# Swapping nanobody residues against a tetratricopeptide repeat protein

Target, a tetratricopeptide repeat protein from Methanospirillum sp.: MLPAGIATASPGLEGPVVDAVSFYNQAVDAAENGSYEEALVLVDKSLQIKPDFYLAQITKAGLLSRKGDYDEAEVLLKKAEQNHKDNPYILAAMASLYIET

Starting nanobody binder, numbered sequentially along its chain: EVQLVESGGGLVQTGDSLRLSCAASGSNLRLYPSAWFRQAPGKQRELVARVFPVFGTDYADFAKVRFTISRDTAKQTVYLQMSSLRPEDTAVYYCAVGEEEYDYWGQGTQVTVSS

The two are predicted to dock like this:
Amino acid sequence: MLPAGIATASPGLEGPVVDAVSFYNQAVDAAENGSYEEALVLVDKSLQIKPDFYLAQITKAGLLSRKGDYDEAEVLLKKAEQNHKDNPYILAAMASLYIET
Amino acid sequence: EVQLVESGGGLVQTGDSLRLSCAASGSNLRLYPSAWFRQAPGKQRELVARVFPVFGTDYADFAKVRFTISRDTAKQTVYLQMSSLRPEDTAVYYCAVGEEEYDYWGQGTQVTVSS
Repeated sequence: MLPAGIATASPGLEGPVVDAVSFYNQAVDAAENGSYEEALVLVDKSLQIKPDFYLAQITKAGLLSRKGDYDEAEVLLKKAEQNHKDNPYILAAMASLYIET
Repeated sequence: EVQLVESGGGLVQTGDSLRLSCAASGSNLRLYPSAWFRQAPGKQRELVARVFPVFGTDYADFAKVRFTISRDTAKQTVYLQMSSLRPEDTAVYYCAVGEEEYDYWGQGTQVTVSS
């Protein structure tokens, strides 16, 4: 049985997109269990595959905010907003970040 | 298939509190934004509150002080705690889960606030 954590892409379908969603799902699960450092690693893997995955971008900003890295979270959300102008989820995340700072 | 069932609505008086619940099945609510919307007679449906996985919450201006959205992801349930209710809060309240368009909706629960 192959060990967990070895990701072999399935190139027959839109594998990179599927793999990005899988890493995002794992990141959310880890964060909800309180494993925020693991969640950050997983969300970065998702963004390595799909850099403009806005749900992963928002989640990473949230993880950074929980660590107190508010400047990095702001930079990330501003970049996401440039690629997804007027996206209500990105705008709401930016507003939440300003309240915390 | 995702099914959302709201409960907790009813007739209350001005100043009362209510807690709405939305039980979800057939979905992984952890992964997507969850929200409450409301629609009063003759008005457009409007956002009340939404919660993002991991990140936090977003509220309409009228709800920022008086309402709290939350989730219990283990029970796949979304809540809306409403306090200091006013007659203008009278509406059908809908739970929504989904991507940006909130493609999954419950049947709605009526909240009626009397003077």

All structures and outcomes here are predictions, and none rests on a binding measurement.

## Round 1: Gly56 to Tyr

Binder Gly56, in CDR2, has no lasting contact with the target. With Tyr here, computed binding goes up sharply, and this design becomes the reference for comparison. The binder repositions, and the tyrosine lies against target Ile58, Gly62, Ala93 and Ser96, hydrogen bonding to the Gly62 backbone. These mostly small helical residues probably leave room for a ring that can also reach the main chain.

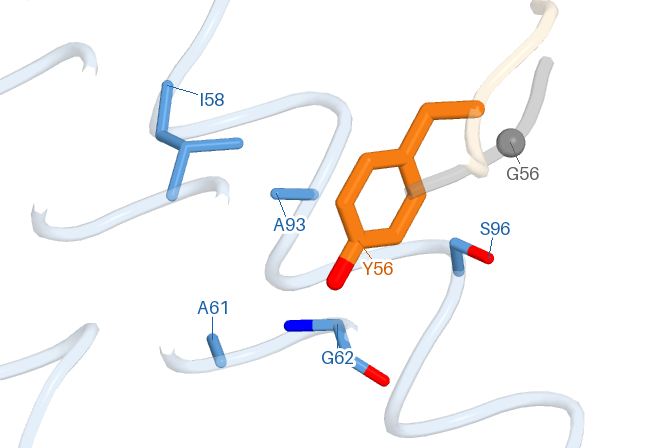
Gly56 to Tyr beside target Ile58, Gly62, Ala93 and Ser96, with the old side chain gray, the new one orange and target residues blue. These views use one predicted model apiece and draw its polar contacts as dashes; the text goes by what most predictions agree on, which may be fewer bonds.

## Round 2: Val54 to Phe

In CDR2, Val54 only grazes target Val28, Ala31, Glu32 and Thr59. The modelled interface deteriorates severely, so Val stays. No reliable placement of the binder emerges. One possibility is that a ring here crowds the neighboring binder Phe55.

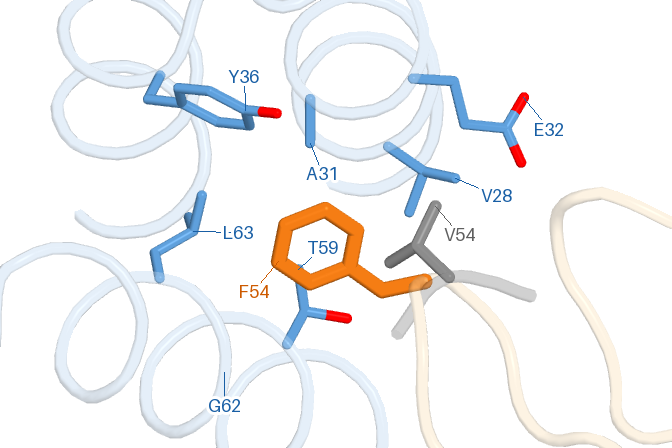
Val54 to Phe near target Val28, Ala31, Glu32 and Thr59.

## Round 3: Phe55 to Ile

The next CDR2 residue, Phe55, rests against target Tyr36, Gly62, Leu63 and Arg66. The swap comes out far behind in the prediction and is dropped. The binder shifts, and Ile retains only Gly62, apparently leaving uncovered a patch that needs a longer reach.

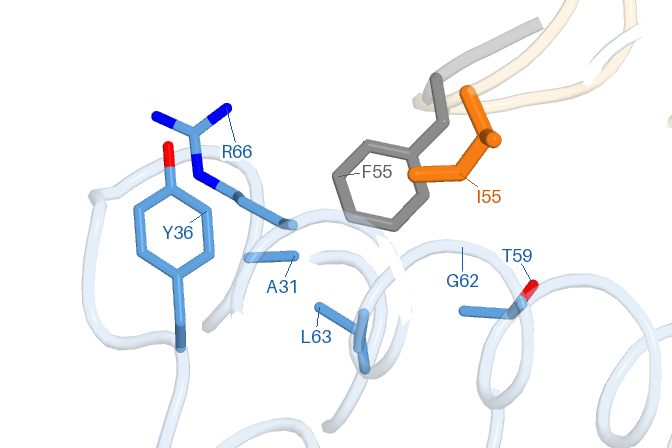
Phe55 to Ile with target Tyr36, Gly62, Leu63 and Arg66.

## Round 4: Tyr32 to Ile

Tyr32 in CDR1 leans on target Leu55. Replacing it is predicted to be highly damaging, and the reference stands. In a shifted complex, Ile meets target Ala7 instead, suggesting that a short branched chain cannot hold the loop where tyrosine does.

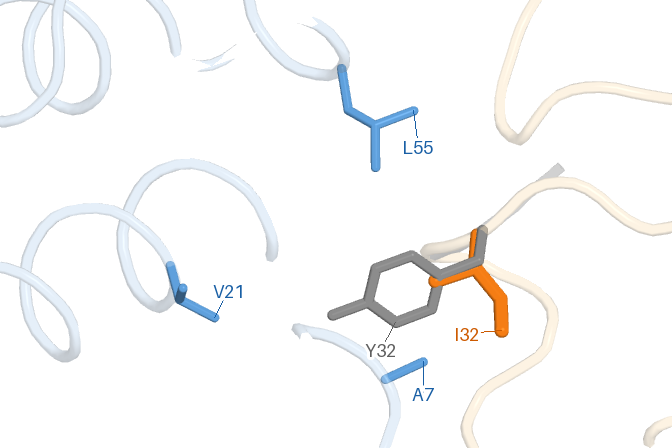
Tyr32 to Ile with target Ala7, Val21 and Leu55.

## Round 5: Gly98 to Val

Gly98 in CDR3 makes only faint contact with target Tyr54 and Tyr89. Valine is predicted to be advantageous and joins Tyr56 in the reference. It nestles against target Leu55 and Tyr89, plausibly filling a hydrophobic gap. Binder Tyr32 also gains contact with target Tyr24 and a hydrogen bond to Asn25, although a few contacts elsewhere lapse.

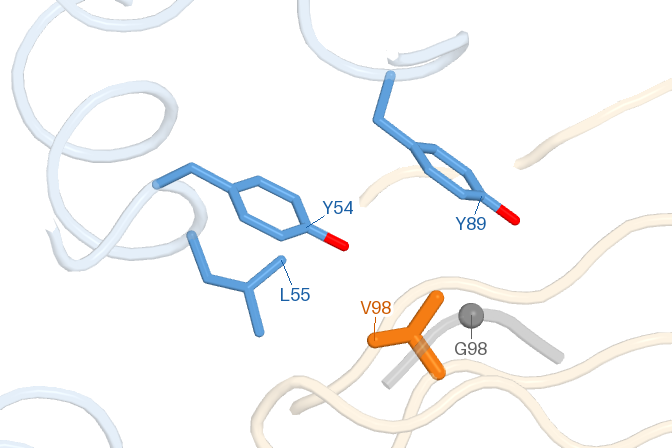
Gly98 to Val beside target Tyr54, Leu55 and Tyr89.

## Round 6: Phe52 to Gln

Phe52 in CDR2 sits among target Leu55, Ile58 and Tyr89. Computed binding goes down steeply, and the swap is discarded. The binder's position becomes uncertain, probably because a polar amide is a poor substitute for a ring on this hydrophobic surface.

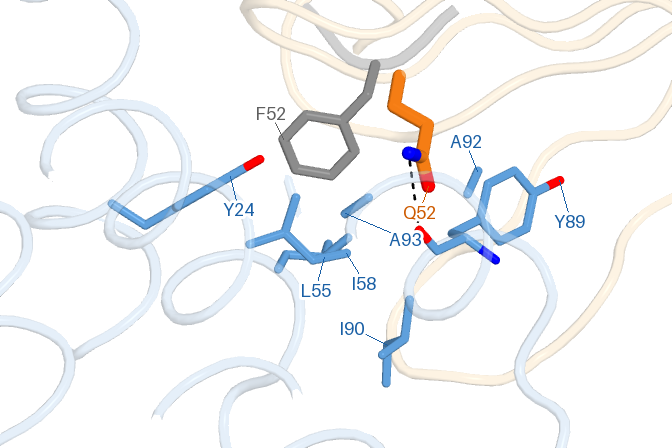
Phe52 to Gln among target Leu55, Ile58 and Tyr89.

## Round 7: Phe52 to Trp

The same phenylalanine, touching target Leu55, Ile58 and Tyr89, now gives way to a larger aromatic residue. This variant is much inferior by the score, so Phe remains. Trp keeps Ile58 and Tyr89 but loses Leu55. The site seems to select for shape as well as hydrophobicity.

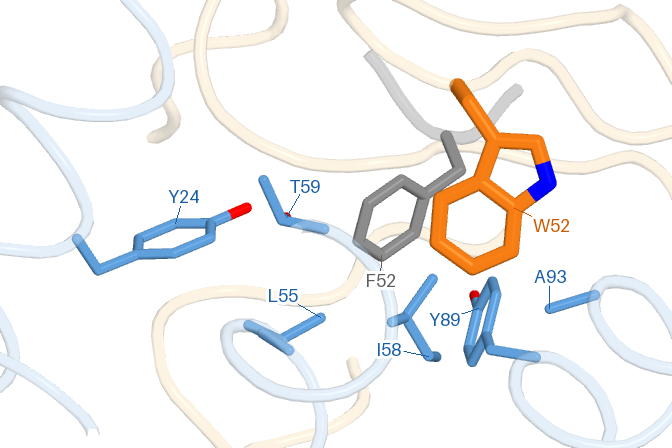
Phe52 to Trp with target Leu55, Ile58 and Tyr89.

## Round 8: Tyr56 to Leu

In the reference, binder Tyr56 covers target Ile58, Ala93 and Ser96. With Leu the modelled interface deteriorates greatly, and Tyr is kept. Leu touches target Gly62, Ala93 and Ser96, but the binder moves, breaking the salt bridge from its Arg30 to target Glu32 and the hydrogen bond from its Tyr32 to target Asn25. Hydrophobic bulk alone appears insufficient at position 56.

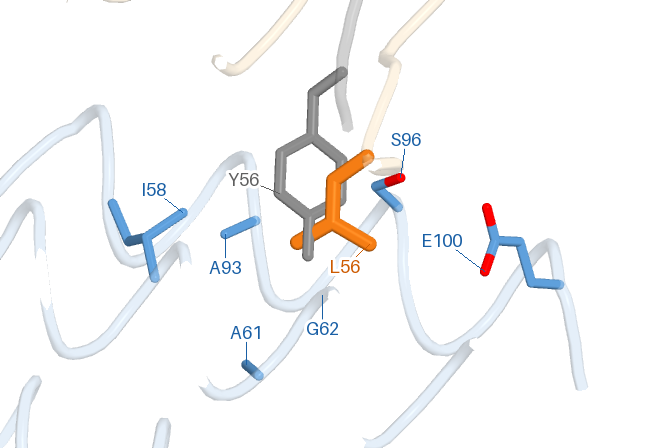
Tyr56 to Leu near target Ile58, Gly62, Ala93 and Ser96.

## Round 9: Pro33 to Met

Pro33 in CDR1 contacts target Leu55 and Tyr89. Methionine comes out far behind in the prediction and is not adopted. It holds only Tyr89, and as the binder shifts, its Tyr32 leaves target Tyr24 and Asn25. Proline's compact, rigid ring may help set this loop's shape.

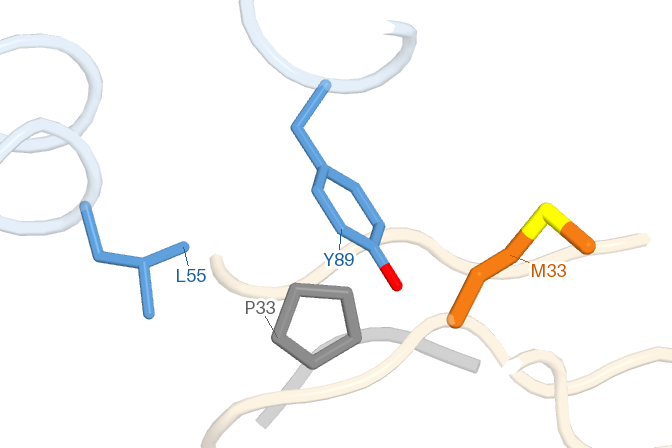
Pro33 to Met beside target Leu55 and Tyr89.

## Round 10: Pro53 to Met

Pro53 in CDR2 just brushes target Val28. The swap is predicted to be very damaging, leaving the reference unchanged. Met reaches target Leu55 and Ile58, but the complex rearranges: binder Arg30 loses target Glu32, and binder Leu31 loses its backbone hydrogen bond to target Tyr24. The new packing seems to come at the cost of the existing fit.

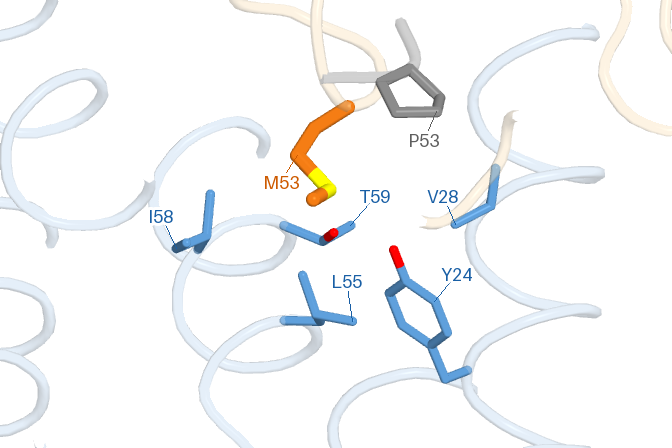
Pro53 to Met with target Val28, Leu55 and Ile58.

## Round 11: Ser34 to Ile

Ser34, at the end of CDR1, scarcely reaches target Tyr89. Computed binding goes down by a wide margin, so Ser stays. Ile finds no stable partner, while the binder moves and its Tyr32 disengages from target Tyr24 and Asn25. The harm may be indirect, through the loop's conformation.

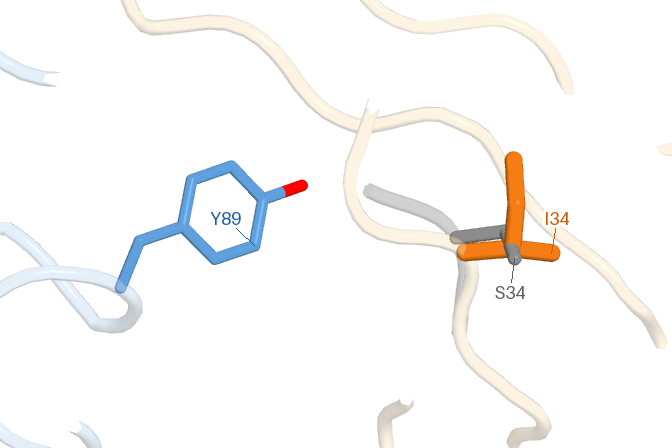
Ser34 to Ile near target Tyr89.

## Round 12: Tyr56 to Phe

This swap removes only the hydroxyl from binder Tyr56, which lies against target Ile58, Ala93 and Ser96. The result is far inferior by the score and is set aside. The complex cannot be modelled with confidence. This points to a role for the hydroxyl, although its earlier hydrogen bond is not evident in the current reference, so the contacts do not fully explain the loss.

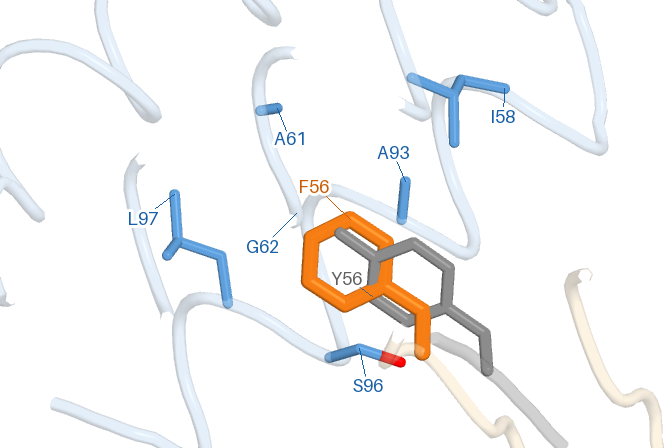
Tyr56 to Phe beside target Ile58, Ala93 and Ser96.

## Round 13: Val54 to Phe and Phe55 to Ile

Binder Val54 now touches target Ala31 and Glu32, while binder Phe55 touches Ala31, Thr59, Gly62 and Leu63. With both swaps the modelled interface improves, and the pair enters the reference. Phe54 spreads across target Ala31, Tyr36, Leu63 and Arg66, with a backbone hydrogen bond to Glu32, and Ile55 settles against target Ile58 and Thr59. Binder Tyr56 gains a hydrogen bond to the backbone of target Tyr89, and binder Arg30 trades its Glu32 salt bridge for a hydrogen bond to target Asn33.

Each swap alone fared very poorly, albeit before Val98 was present. A likely reading is that this patch takes one ring: Phe54 covers it, and the smaller Ile55 makes room.

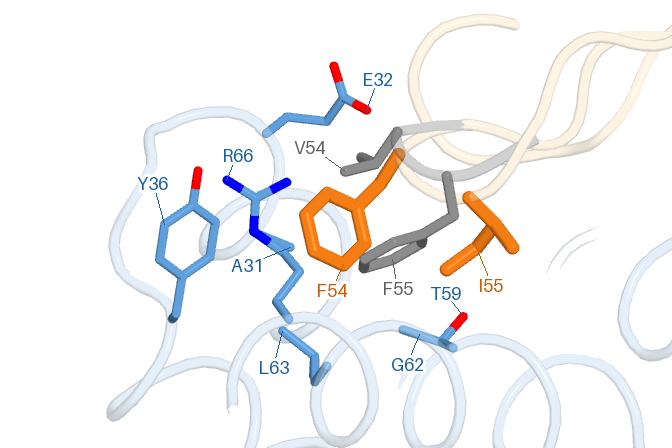
Val54 to Phe and Phe55 to Ile with target Ala31, Glu32, Tyr36, Thr59, Leu63 and Arg66.

## Round 14: Arg50 to Trp

Arg50 in CDR2 lies along target Tyr89. Tryptophan comes out behind in the prediction and is not kept. It touches both Tyr89 and Ala92, but binder Arg30 loses target Glu32 and binder Phe54 loses target Arg66. Those distant losses may outweigh the local gain.

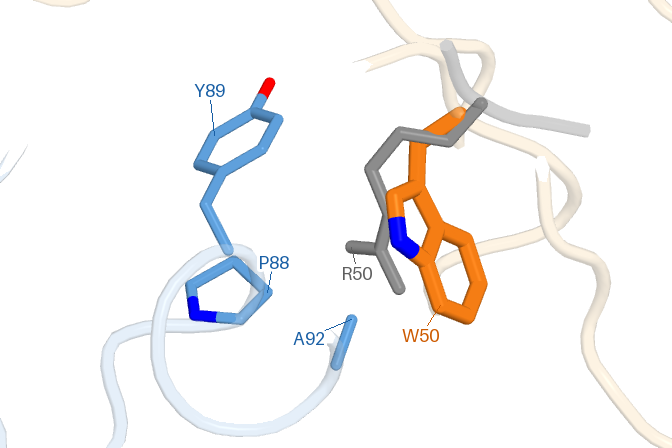
Arg50 to Trp beside target Pro88, Tyr89 and Ala92.

## Round 15: Phe54 to Gln

Binder Phe54 contacts target Ala31, Tyr36, Leu63 and Arg66, and its backbone bonds to Glu32. Computed binding goes down heavily with Gln, so Phe is retained. No dependable binding position is found. With Ile at binder position 55, the swap presumably leaves no ring to cover this patch.

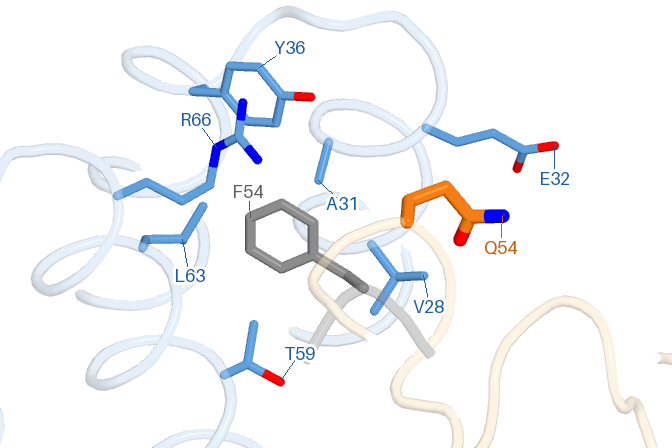
Phe54 to Gln near target Ala31, Tyr36, Leu63 and Arg66.

## Round 16: Tyr32 to Asn and Tyr56 to Ile

Binder Tyr32 touches target Tyr24, Asn25 and Leu55, hydrogen bonding to Asn25. Binder Tyr56 touches target Ala92, Ala93 and Ser96 and bonds to the Tyr89 backbone. Together the swaps are predicted to be severely damaging, and neither is kept. Asn32 has no persistent contact, and Ile56 only skims Ser96. Both seem too short to replace tyrosine, but their shares of the loss cannot be separated.

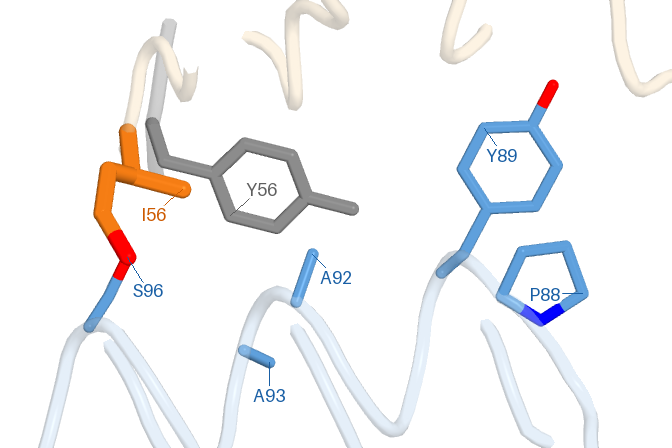
Tyr56 to Ile with target Tyr89, Ala92, Ala93 and Ser96.

## Round 17: Arg30 to Asn

Arg30 in CDR1 forms a salt bridge with target Asp29, rests on Glu32 and hydrogen bonds to Asn33. The variant is inferior by the score, and Arg stays. Asn gives up these partners and only grazes target Val28, probably lacking both the length and the positive charge that suit this acidic stretch.

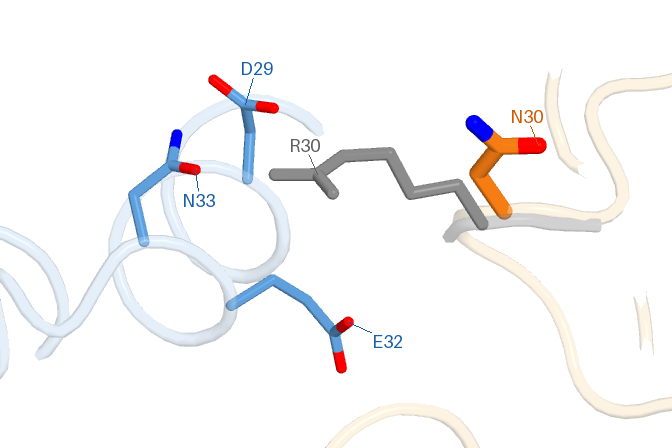
Arg30 to Asn beside target Asp29, Glu32 and Asn33.

## Round 18: Arg30 to Pro and Tyr32 to Trp

Binder Arg30 engages target Asp29, Glu32 and Asn33, while binder Tyr32 engages Tyr24, Asn25 and Leu55. The modelled interface deteriorates drastically, and the reference holds. Pro30 moves to target Val21, Tyr24 and Leu55, and Trp32 has only glancing contact with the latter two. Lost polar bonds at both positions may contribute, though neither swap is tested alone.

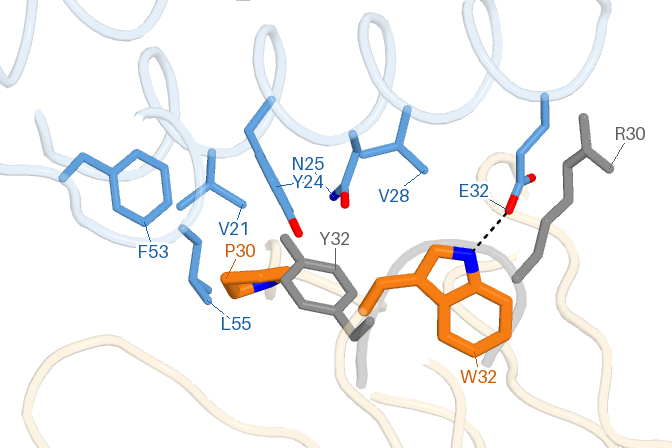
Arg30 to Pro and Tyr32 to Trp with target Val21, Tyr24, Asn25, Glu32 and Leu55.

## Round 19: Phe52 to Met and Asp58 to Leu

Within CDR2, Phe52 contacts target Leu55, Ile58 and Tyr89, and Asp58 hardly reaches target Ala92. The pair comes out far behind in the prediction and is dropped. Leu58 sits against Ala92, but Met52 loses Leu55, and binder Arg30 lets go of target Glu32 and Asn33. Losing Leu55 echoes the Trp52 variant, though either swap could be responsible.

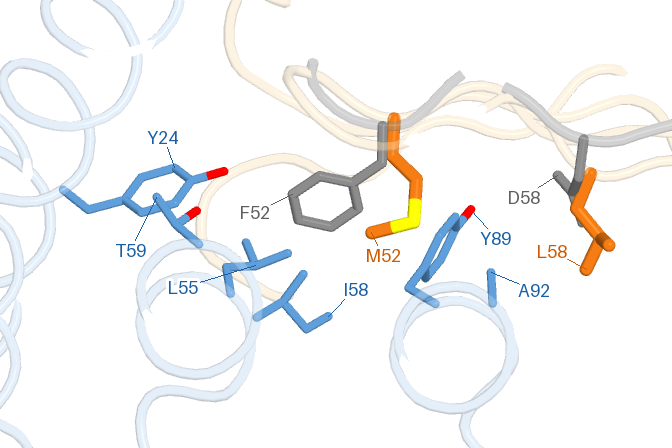
Phe52 to Met and Asp58 to Leu near target Leu55, Ile58, Tyr89 and Ala92.

## The resulting design

The best design overall is the reference from round 13, carrying Val54 to Phe, Phe55 to Ile, Gly56 to Tyr and Gly98 to Val. It is far superior to the start by the score, and its interface is confidently predicted.

Final sequence: EVQLVESGGGLVQTGDSLRLSCAASGSNLRLYPSAWFRQAPGKQRELVARVFPFIYTDYADFAKVRFTISRDTAKQTVYLQMSSLRPEDTAVYYCAVVEEEYDYWGQGTQVTVSS

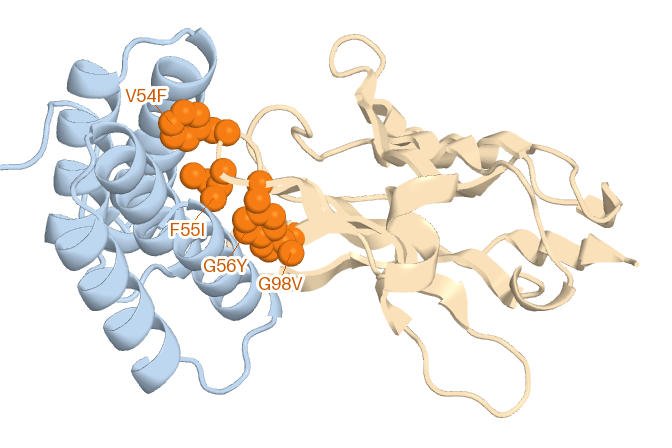
The whole final complex, with the target pale blue, the binder pale orange and side chains that differ from the start as orange spheres.

## What this target wants from a binder

The predictions favor close hydrophobic packing around target Leu55, Ile58 and Tyr89, supplied by Phe at binder position 52, Pro at 33 and Val at 98. They also favor a single ring on the target's Tyr36, Leu63 and Arg66 patch, best provided by binder Phe54 alongside Ile55.

Tyrosine, which can both pack and hydrogen bond, is preferred at binder position 56, by target Ala93 and Ser96, and at position 32, by target Tyr24 and Asn25. A long, positive side chain at binder position 30 suits target Asp29 and Glu32. Binder Leu31, bonded through its backbone to target Tyr24, and binder Glu101, paired with target Lys50, also contribute contacts but were never varied.

The predictions discourage Gln in place of either interface phenylalanine, replacing either of these tyrosines, and rings at both or neither of binder positions 54 and 55. They also disfavor the bulkier replacements tried for binder Pro33, Ser34, Arg50, Phe52 and Pro53. Added bulk is favored where it appears to fill an empty space, or where a neighbor shrinks to make room.